# A nanobody interface with a staphylococcal YolD-like protein

The target was a YolD-like family protein from Staphylococcus. Its site combined a helix bearing acidic and aliphatic side chains with a neighbouring, largely nonpolar patch.

Target sequence: MIPEKYERLEQYIQGQNKIEKPLLSEDQIENINDTLASKMIDNTLAKIQYFANGYIKSVQGIIHKVDTLDSVLYIYTDDVLMPVKLTDIYNIE

Starting nanobody: QLQLVESGGGLVQAGGSMRLSCAASRNSFLLSMGWHRQAPGKQRELVAKIIDTTTDYADSVKGRFTISRDNTKNTVYLQMNSLKVEDTAVYYCAAIFVLGDYLYWGQGTQVTVSS

Computed backbone of the complex, before any changes:
Amino acid sequence: MIPEKYERLEQYIQGQNKIEKPLLSEDQIENINDTLASKMIDNTLAKIQYFANGYIKSVQGIIHKVDTLDSVLYIYTDDVLMPVKLTDIYNIE
Amino acid sequence: QLQLVESGGGLVQAGGSMRLSCAASRNSFLLSMGWHRQAPGKQRELVAKIIDTTTDYADSVKGRFTISRDNTKNTVYLQMNSLKVEDTAVYYCAAIFVLGDYLYWGQGTQVTVSS
């Protein structure tokens, strides 16, 4: 089978495995709020799971700041300061 | 579950001042909070809201009312100065988690401004 054909099939299959953005329950939102506040107060390592482009992704680091006007959280990973939309957050540990 | 408890309402003479308080049962760090009011026979209207440090006011109260928050007490305040009889209403605290879509309401507190 031609390598280019395999890549197109994989991309098609990957598109079929996309999920809709999950709706968070009231309890999940409250827990995320409390955990986020705790991580920022204590300046401790956080693991954030967030929805992006049909998938749940993960990032780990120290939360730098939250901009509630723009609804964006900035997390500092090893090499980069990464933005995460607050409305895309699925979980924080 | 998020609960909002208003206090500070009552009777005041026109030209007077009054301060309303609203305490949240959860950390207010990621809450957008505000005040609405409903006069008899009228629909509930936004009075003031605070998102982070940014405030917004209904035109009818600009220059007279000030919204503020104290995140250490999970409390938002509405300082009402130069009160008018038309400010008479039930005032409701409202909040929404920045991550969510559901608007939470307090039970309301009556403010009555007499001439």
């Amino acid at each position: 089978m031609i390598p280019e054909k395999y890549e197109r099939l994989e991309q098609y299959i990957q598109g079929q495995n996309k999920i809709e953005k999950p709706l968070l329950s009231e309890d999940q939102i409250e827990n995320i709020n409390d955990t986020l506040a705790s991580k920022m107060i204590d300046n401790t390592l956080a693991k954030i799971q967030y929805f992006a482009n049909g998938y749940i992704k993960s990032v780990q680091g120290i939360i730098h700041k939250v901009d509630t006007l723009d609804s964006v959280l900035y997390i500092y990973t090893d090499d980069v300061l990464m933005p995460v939309k607050l409305t895309d957050i699925y979980n924080i540990e | 579950q998020l609960q909002l408890v208003e206090s500070g309402g009552g009777l005041v003479q026109a030209g007077g001042s009054m301060r309303l308080s609203c305490a949240a049962s959860r950390n207010s760090f990621l809450l957008s909070m505000g005040w609405h009011r409903q006069a008899p026979g009228k629909q509930r209207e936004l009075v003031a809201k605070i998102i982070d440090t940014t405030t917004d006011y209904a035109d009818s109260v600009k220059g007279r009312f000030t919204i503020s928050r104290d995140n250490t007490k999970n409390t938002v305040y509405l300082q009402m100065n130069s009160l008018k009889v038309e400010d008479t209403a039930v005032y409701y605290c409202a909040a929404i988690f920045v991550l969510g879509d559901y608007l939470y309401w307090g039970q309301g507190t009556q403010v009555t401004v007499s001439s």

All structures were modelled, and every effect on binding was predicted from them rather than measured. Numbering is sequential along each chain, and residues belong to the binder unless assigned to the target.

At the start, R26 in CDR1 formed salt bridges with target E30 and D34. In CDR3, F97 lay against the helix, while V98 and L99 reached target L86. CDR2 met target L69. Each candidate was built on the running best, initially this design, and compared with it.

## The periphery and the CDR3 core

The first candidate carried D52V+I96S+L103E. D52 in CDR2 had grazed target T68 and L69, while I96 and L103 in CDR3 had made no lasting contact. The prediction was that binding went down. No reliable bound arrangement emerged, which the sparse original contacts did not explain; the swaps may have disturbed the loops themselves.

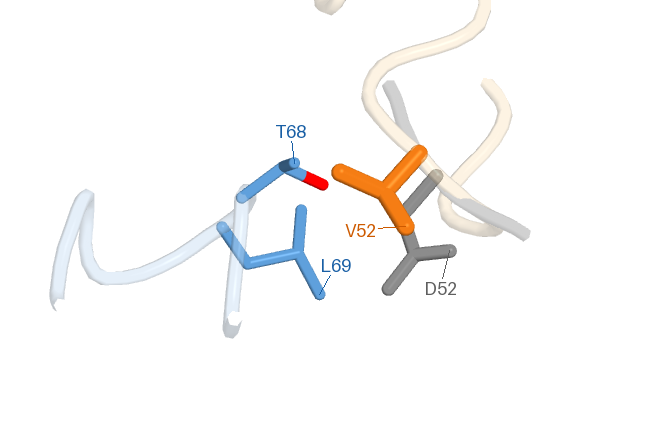
D52V is overlaid on the earlier pose near target T68 and L69, with the old side chain gray, the new one orange and target residues blue. Only one of the repeated predictions is pictured each time, with dashes for its possible hydrogen bonds; the description keeps to bonds found in a majority of the models.

In F29A+L99V, the CDR1 phenylalanine had rested on target A37, M40 and V66, and the CDR3 leucine on target I32, L86 and I89. The pair was predicted to favor complex formation and became the running best. A29 had no persistent partner, while V99 retained target I32 and I89 and added a backbone hydrogen bond to target N33; N27 lost its own bond to that residue. Smaller side chains may have let the loops settle differently, although the two effects were not separated here.

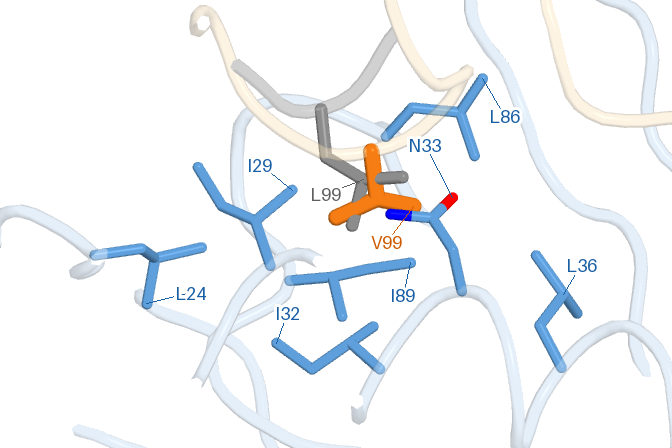
L99V is shown among target I32, N33, L86 and I89.

R26K+V99F altered the arginine paired with target E30 and D34 and the valine seated on target I32 and I89. Bearing these swaps, the binder was expected to bind far less strongly. It could not be placed with confidence. Phenylalanine may have crowded the nonpolar patch, or lysine may have failed to span both carboxylates as arginine had.

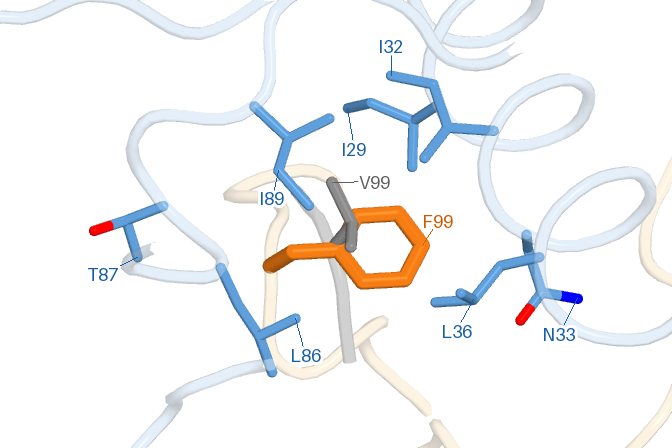
V99F is shown near target I32, L36, L86 and I89.

F97G removed the ring that had covered target I29, E30 and N33. The computed verdict was detrimental. G97 only brushed target N33, and although V98 gained a backbone hydrogen bond there, V99 lost target I89 and Y104 lost target E26 and E30. In this background, the ring apparently helped position the rest of CDR3.

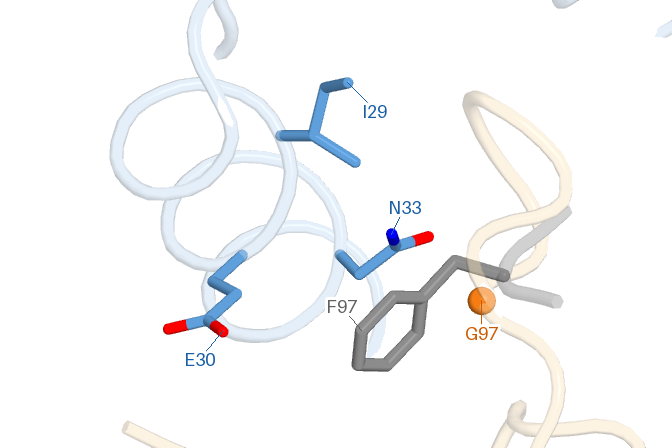
F97G is shown against target I29, E30 and N33.

V99L returned leucine to the position where valine had touched target I32, N33 and I89. Introduced into the running best, it greatly loosened predicted binding. No dependable complex was obtained. Since leucine had been accommodated at the start alongside F29, the preference for compact valine probably depended on its surroundings.

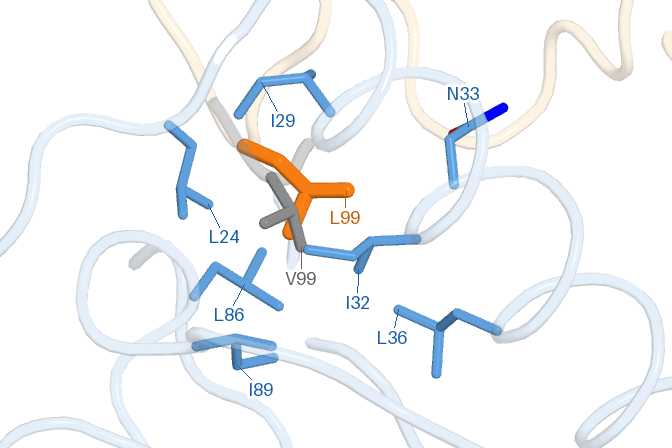
V99L is shown among target I32, N33, L86 and I89.

R26Q+T54W+F97I spanned all three loops. R26 had paired with target E30 and D34, T54 had skimmed target L69, and F97 had lain on target I29, E30 and N33. With these swaps, the modelled interaction was severely undermined. The binding geometry became uncertain, with lost charge, added CDR2 bulk and the missing ring all plausible causes.

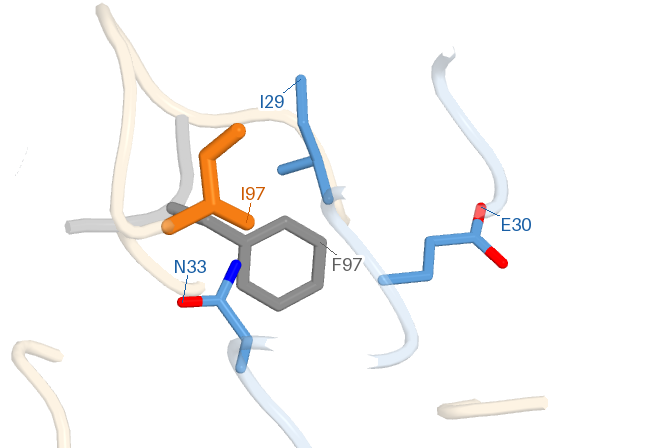
F97I is shown beside target I29, E30 and N33.

## The helix and its acidic edge

L30S+Y104H replaced a CDR1 leucine touching target L36 and A37, and a CDR3 tyrosine that leaned on target E26 and hydrogen-bonded to target E30. The computed call was that binding fell. S30 contacted target N33 instead, and H104 found no stable partner. Losing nonpolar burial and the tyrosine's reach probably outweighed new contacts from V98 to target N33 and L86.

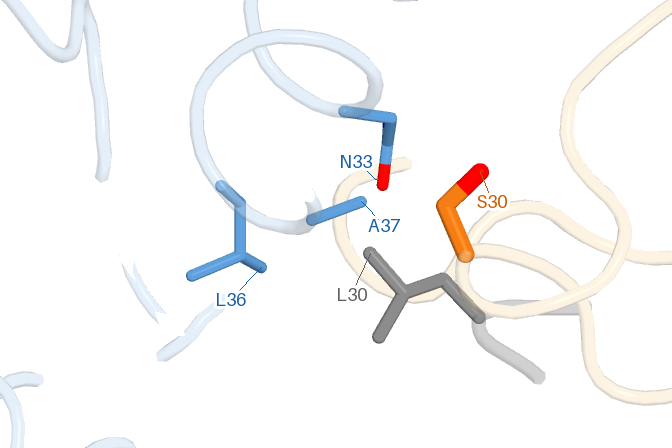
L30S is shown with target N33, L36 and A37.

F97Y+V99L+Y102K lay wholly in CDR3. F97 had covered target I29, E30 and N33, V99 had met target I32, N33 and I89, and Y102 had rested on target E26. The combination likely disfavored complex formation, according to the prediction. Y97 kept the ring's partners, L99 touched target I32, N33 and L86, and K102 formed a salt bridge with target E26. However, Q1 and Y104 lost hydrogen bonds to target E30, suggesting a shift that the new charge pair did not repay.

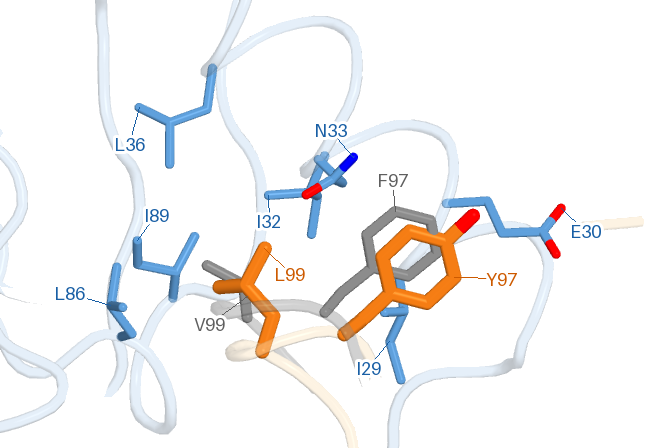
V99L and F97Y are shown with target I29, E30, I32, N33 and L86.

S32D+G100L changed two lightly engaged residues, S32 in CDR1 near target T68 and G100 in CDR3 near target I29. Carrying both, the binder was predicted to bind much more weakly. No convincing placement remained. Aspartate may have been costly to bury, or leucine may have prevented a turn available to glycine.

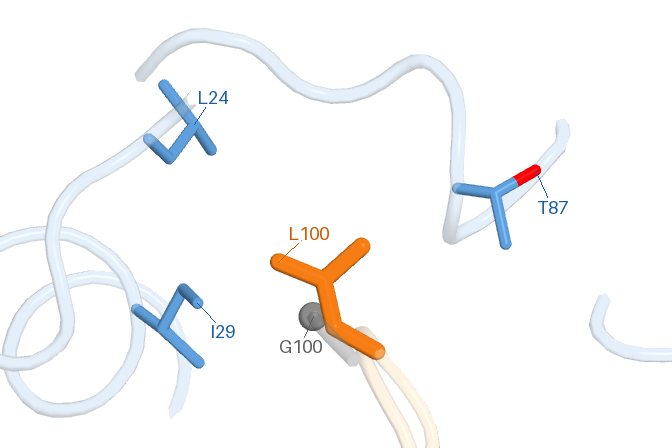
G100L is shown near target L24, I29 and T87.

Y102L exchanged the tyrosine lying on target E26 for an aliphatic side chain. The predicted verdict was beneficial, and this candidate became the running best. L102 touched both E26 and I29 of the target. In CDR1, S28 gained a hydrogen bond to target D34 and A29 a backbone-to-backbone bond with target N33, while framework Q1 and L2 lost their bonds to target E30. Leucine's nonpolar fit against the isoleucine may have reseated the binder along the helix.

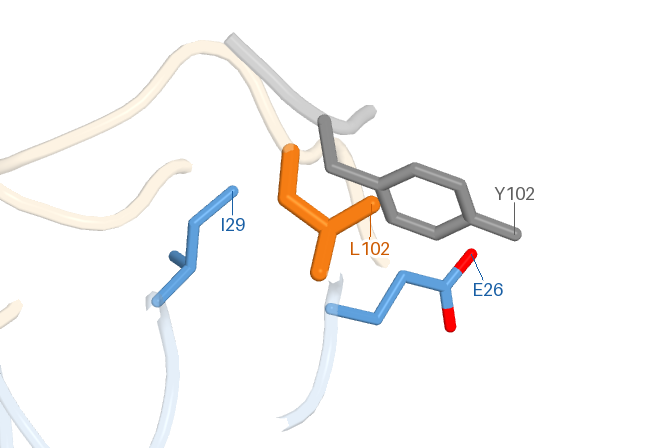
Y102L is shown beside target E26 and I29.

## The helix and the loop around target T68

D52E+F97G lengthened the acid bordering target T68 and removed the ring from target I29, E30 and N33. Built into the running best, the pair sharply loosened modelled binding. E52 hydrogen-bonded to target T68, but G97 scarcely reached target N33, and S28 and A29 lost their bonds to the helix. The single new bond probably could not offset these losses.

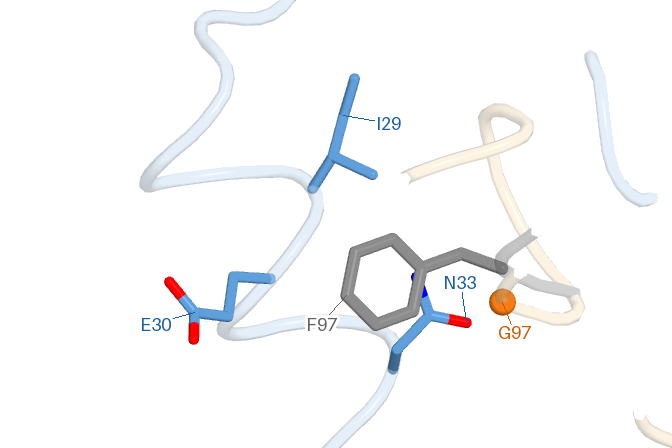
F97G is shown facing target I29, E30 and N33.

L102P placed proline where leucine had contacted target E26 and I29. Owing to this swap, the predicted interaction was strongly undermined. P102 kept only target I29, F97 lost target I29 and E30, and I51 lost target T68. Proline's constrained backbone may have distorted CDR3, with effects extending to CDR2.

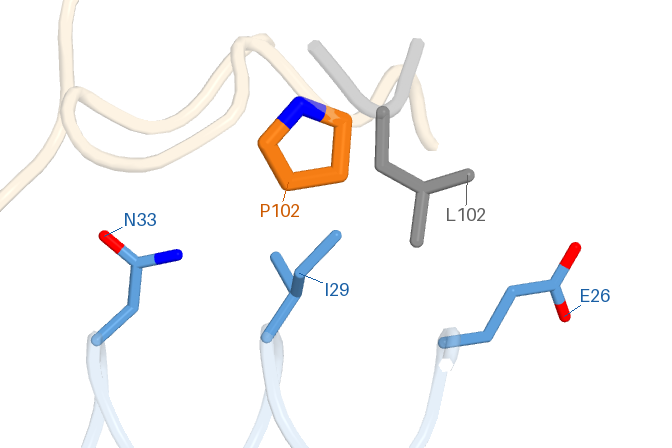
L102P is shown with target E26, I29 and N33.

D52E+L102P changed both the aspartate grazing target T68 and the leucine on target E26 and I29. Here the prediction had binding far down. E52 formed a hydrogen bond to target T68, while P102 again held only target I29 and I51 lost target T68. The longer acid evidently did not compensate for proline.

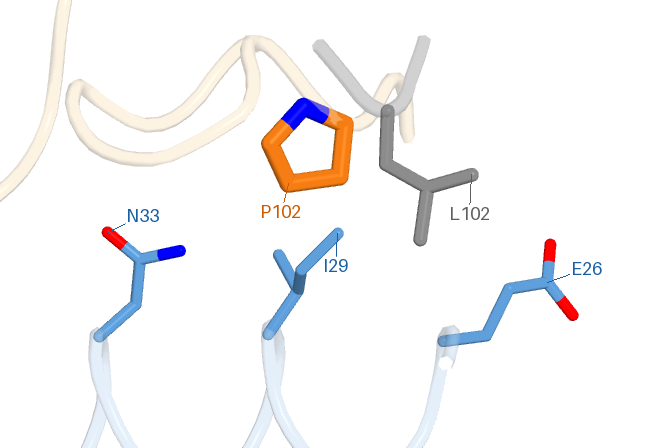
L102P is shown near target E26, I29 and N33.

In S32T+D52E, the serine had lacked a regular partner in the running best, and the aspartate had just reached target T68. The pair was expected to disfavor complex formation heavily. T32 remained unengaged, whereas E52 packed against and hydrogen-bonded to target T68 but approached the like charge of target D67. L30 gained target L36, A37 and M40, yet S28 and A29 lost their helix contacts. Repulsion and displacement of CDR1 may both have contributed.

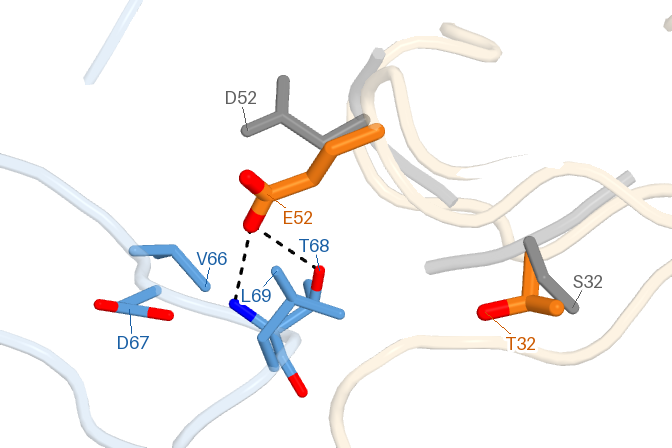
D52E and S32T are shown with target V66, D67, T68 and L69.

L31S+D52E altered two neighbours of target T68: L31 in CDR1 had packed against it, and D52 had brushed it. With these swaps, the binder was computed to bind far less strongly. S31 made no sustained contact, and E52 only skimmed target V66. S28 and A29 again lost their bonds to the helix, suggesting that CDR1 had slipped.

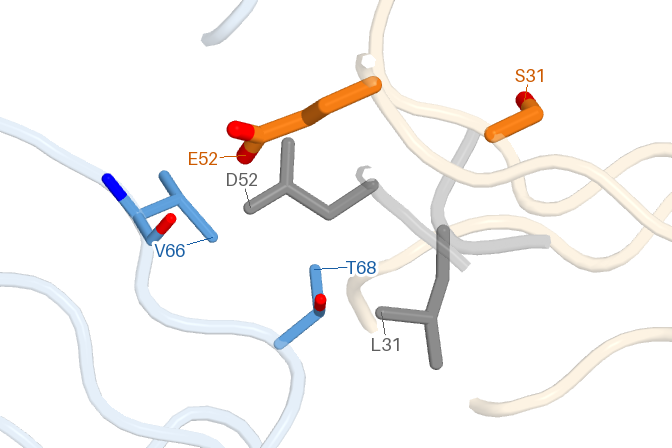
D52E and L31S are shown near target V66 and T68.

L31S+D52E+F97G replaced the leucine on target T68, the aspartate beside it, and the ring over target I29, E30 and N33. The modelled verdict was beneficial, making this the running best. S31 packed on target T68, E52 hydrogen-bonded to it, and G97 lightly touched target N33. This time the S28 and A29 bonds survived. Because D52E+F97G and L31S+D52E had each fared far worse, the effects of L31S and F97G depended on one another in the presence of E52. Shrinking both side chains may have let CDR1 and CDR3 settle together.

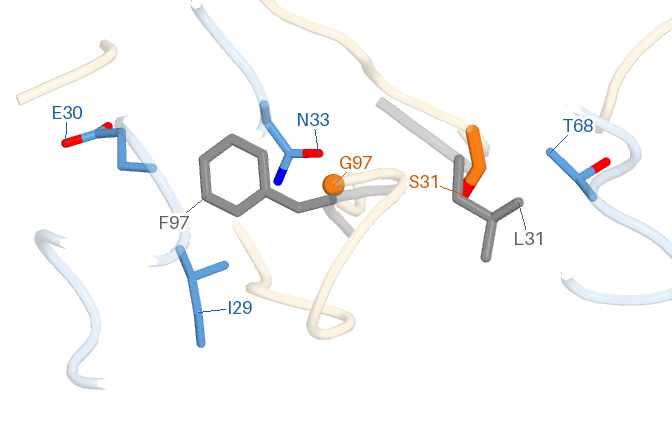
F97G and L31S are shown with target I29, E30, N33 and T68.

## The assembled interface

That candidate was the best overall. It carried F29A+L31S+D52E+F97G+L99V+Y102L, had a confidently modelled interface, and was predicted to bind far better than the starting design.

Final sequence: QLQLVESGGGLVQAGGSMRLSCAASRNSALSSMGWHRQAPGKQRELVAKIIETTTDYADSVKGRFTISRDNTKNTVYLQMNSLKVEDTAVYYCAAIGVVGDLLYWGQGTQVTVSS

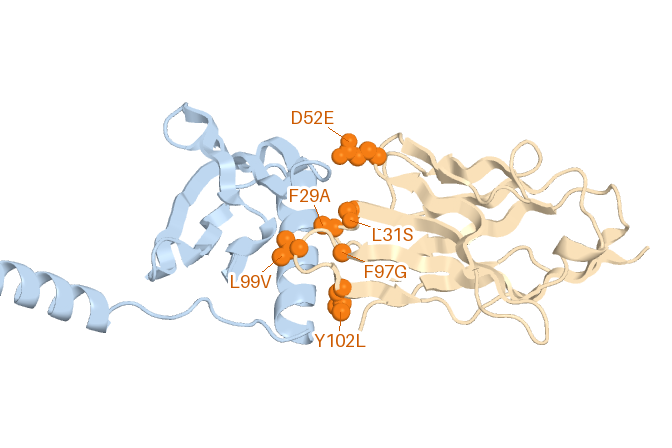
The final complex is shown with the target pale blue, the binder pale orange and side chains differing from the start as orange spheres.

The predictions favored a binder that met the target's acidic helix with positive charge and hydrogen bonds: R26 to target E30 and D34, S28 to target D34, and Y104 to target E30. Target N33 was central, making backbone hydrogen bonds with A29, V98 and V99. Modest aliphatic side chains suited the nearby surfaces, with V98 on target L36, V66 and L86, V99 on target I32, and L102 against target E26. Serine at 31 and glutamate at 52 were favored at target T68 only together with glycine at 97; otherwise, candidates that replaced F97 fared worse.

The predictions disfavored enlarging V99, proline at 102, and combinations that gave up R26 or Y104 or broke the CDR1 hydrogen bonds to the helix. Above all, they favored loops that fitted the target jointly, so that swaps unfavorable in pairs could still belong to the preferred design.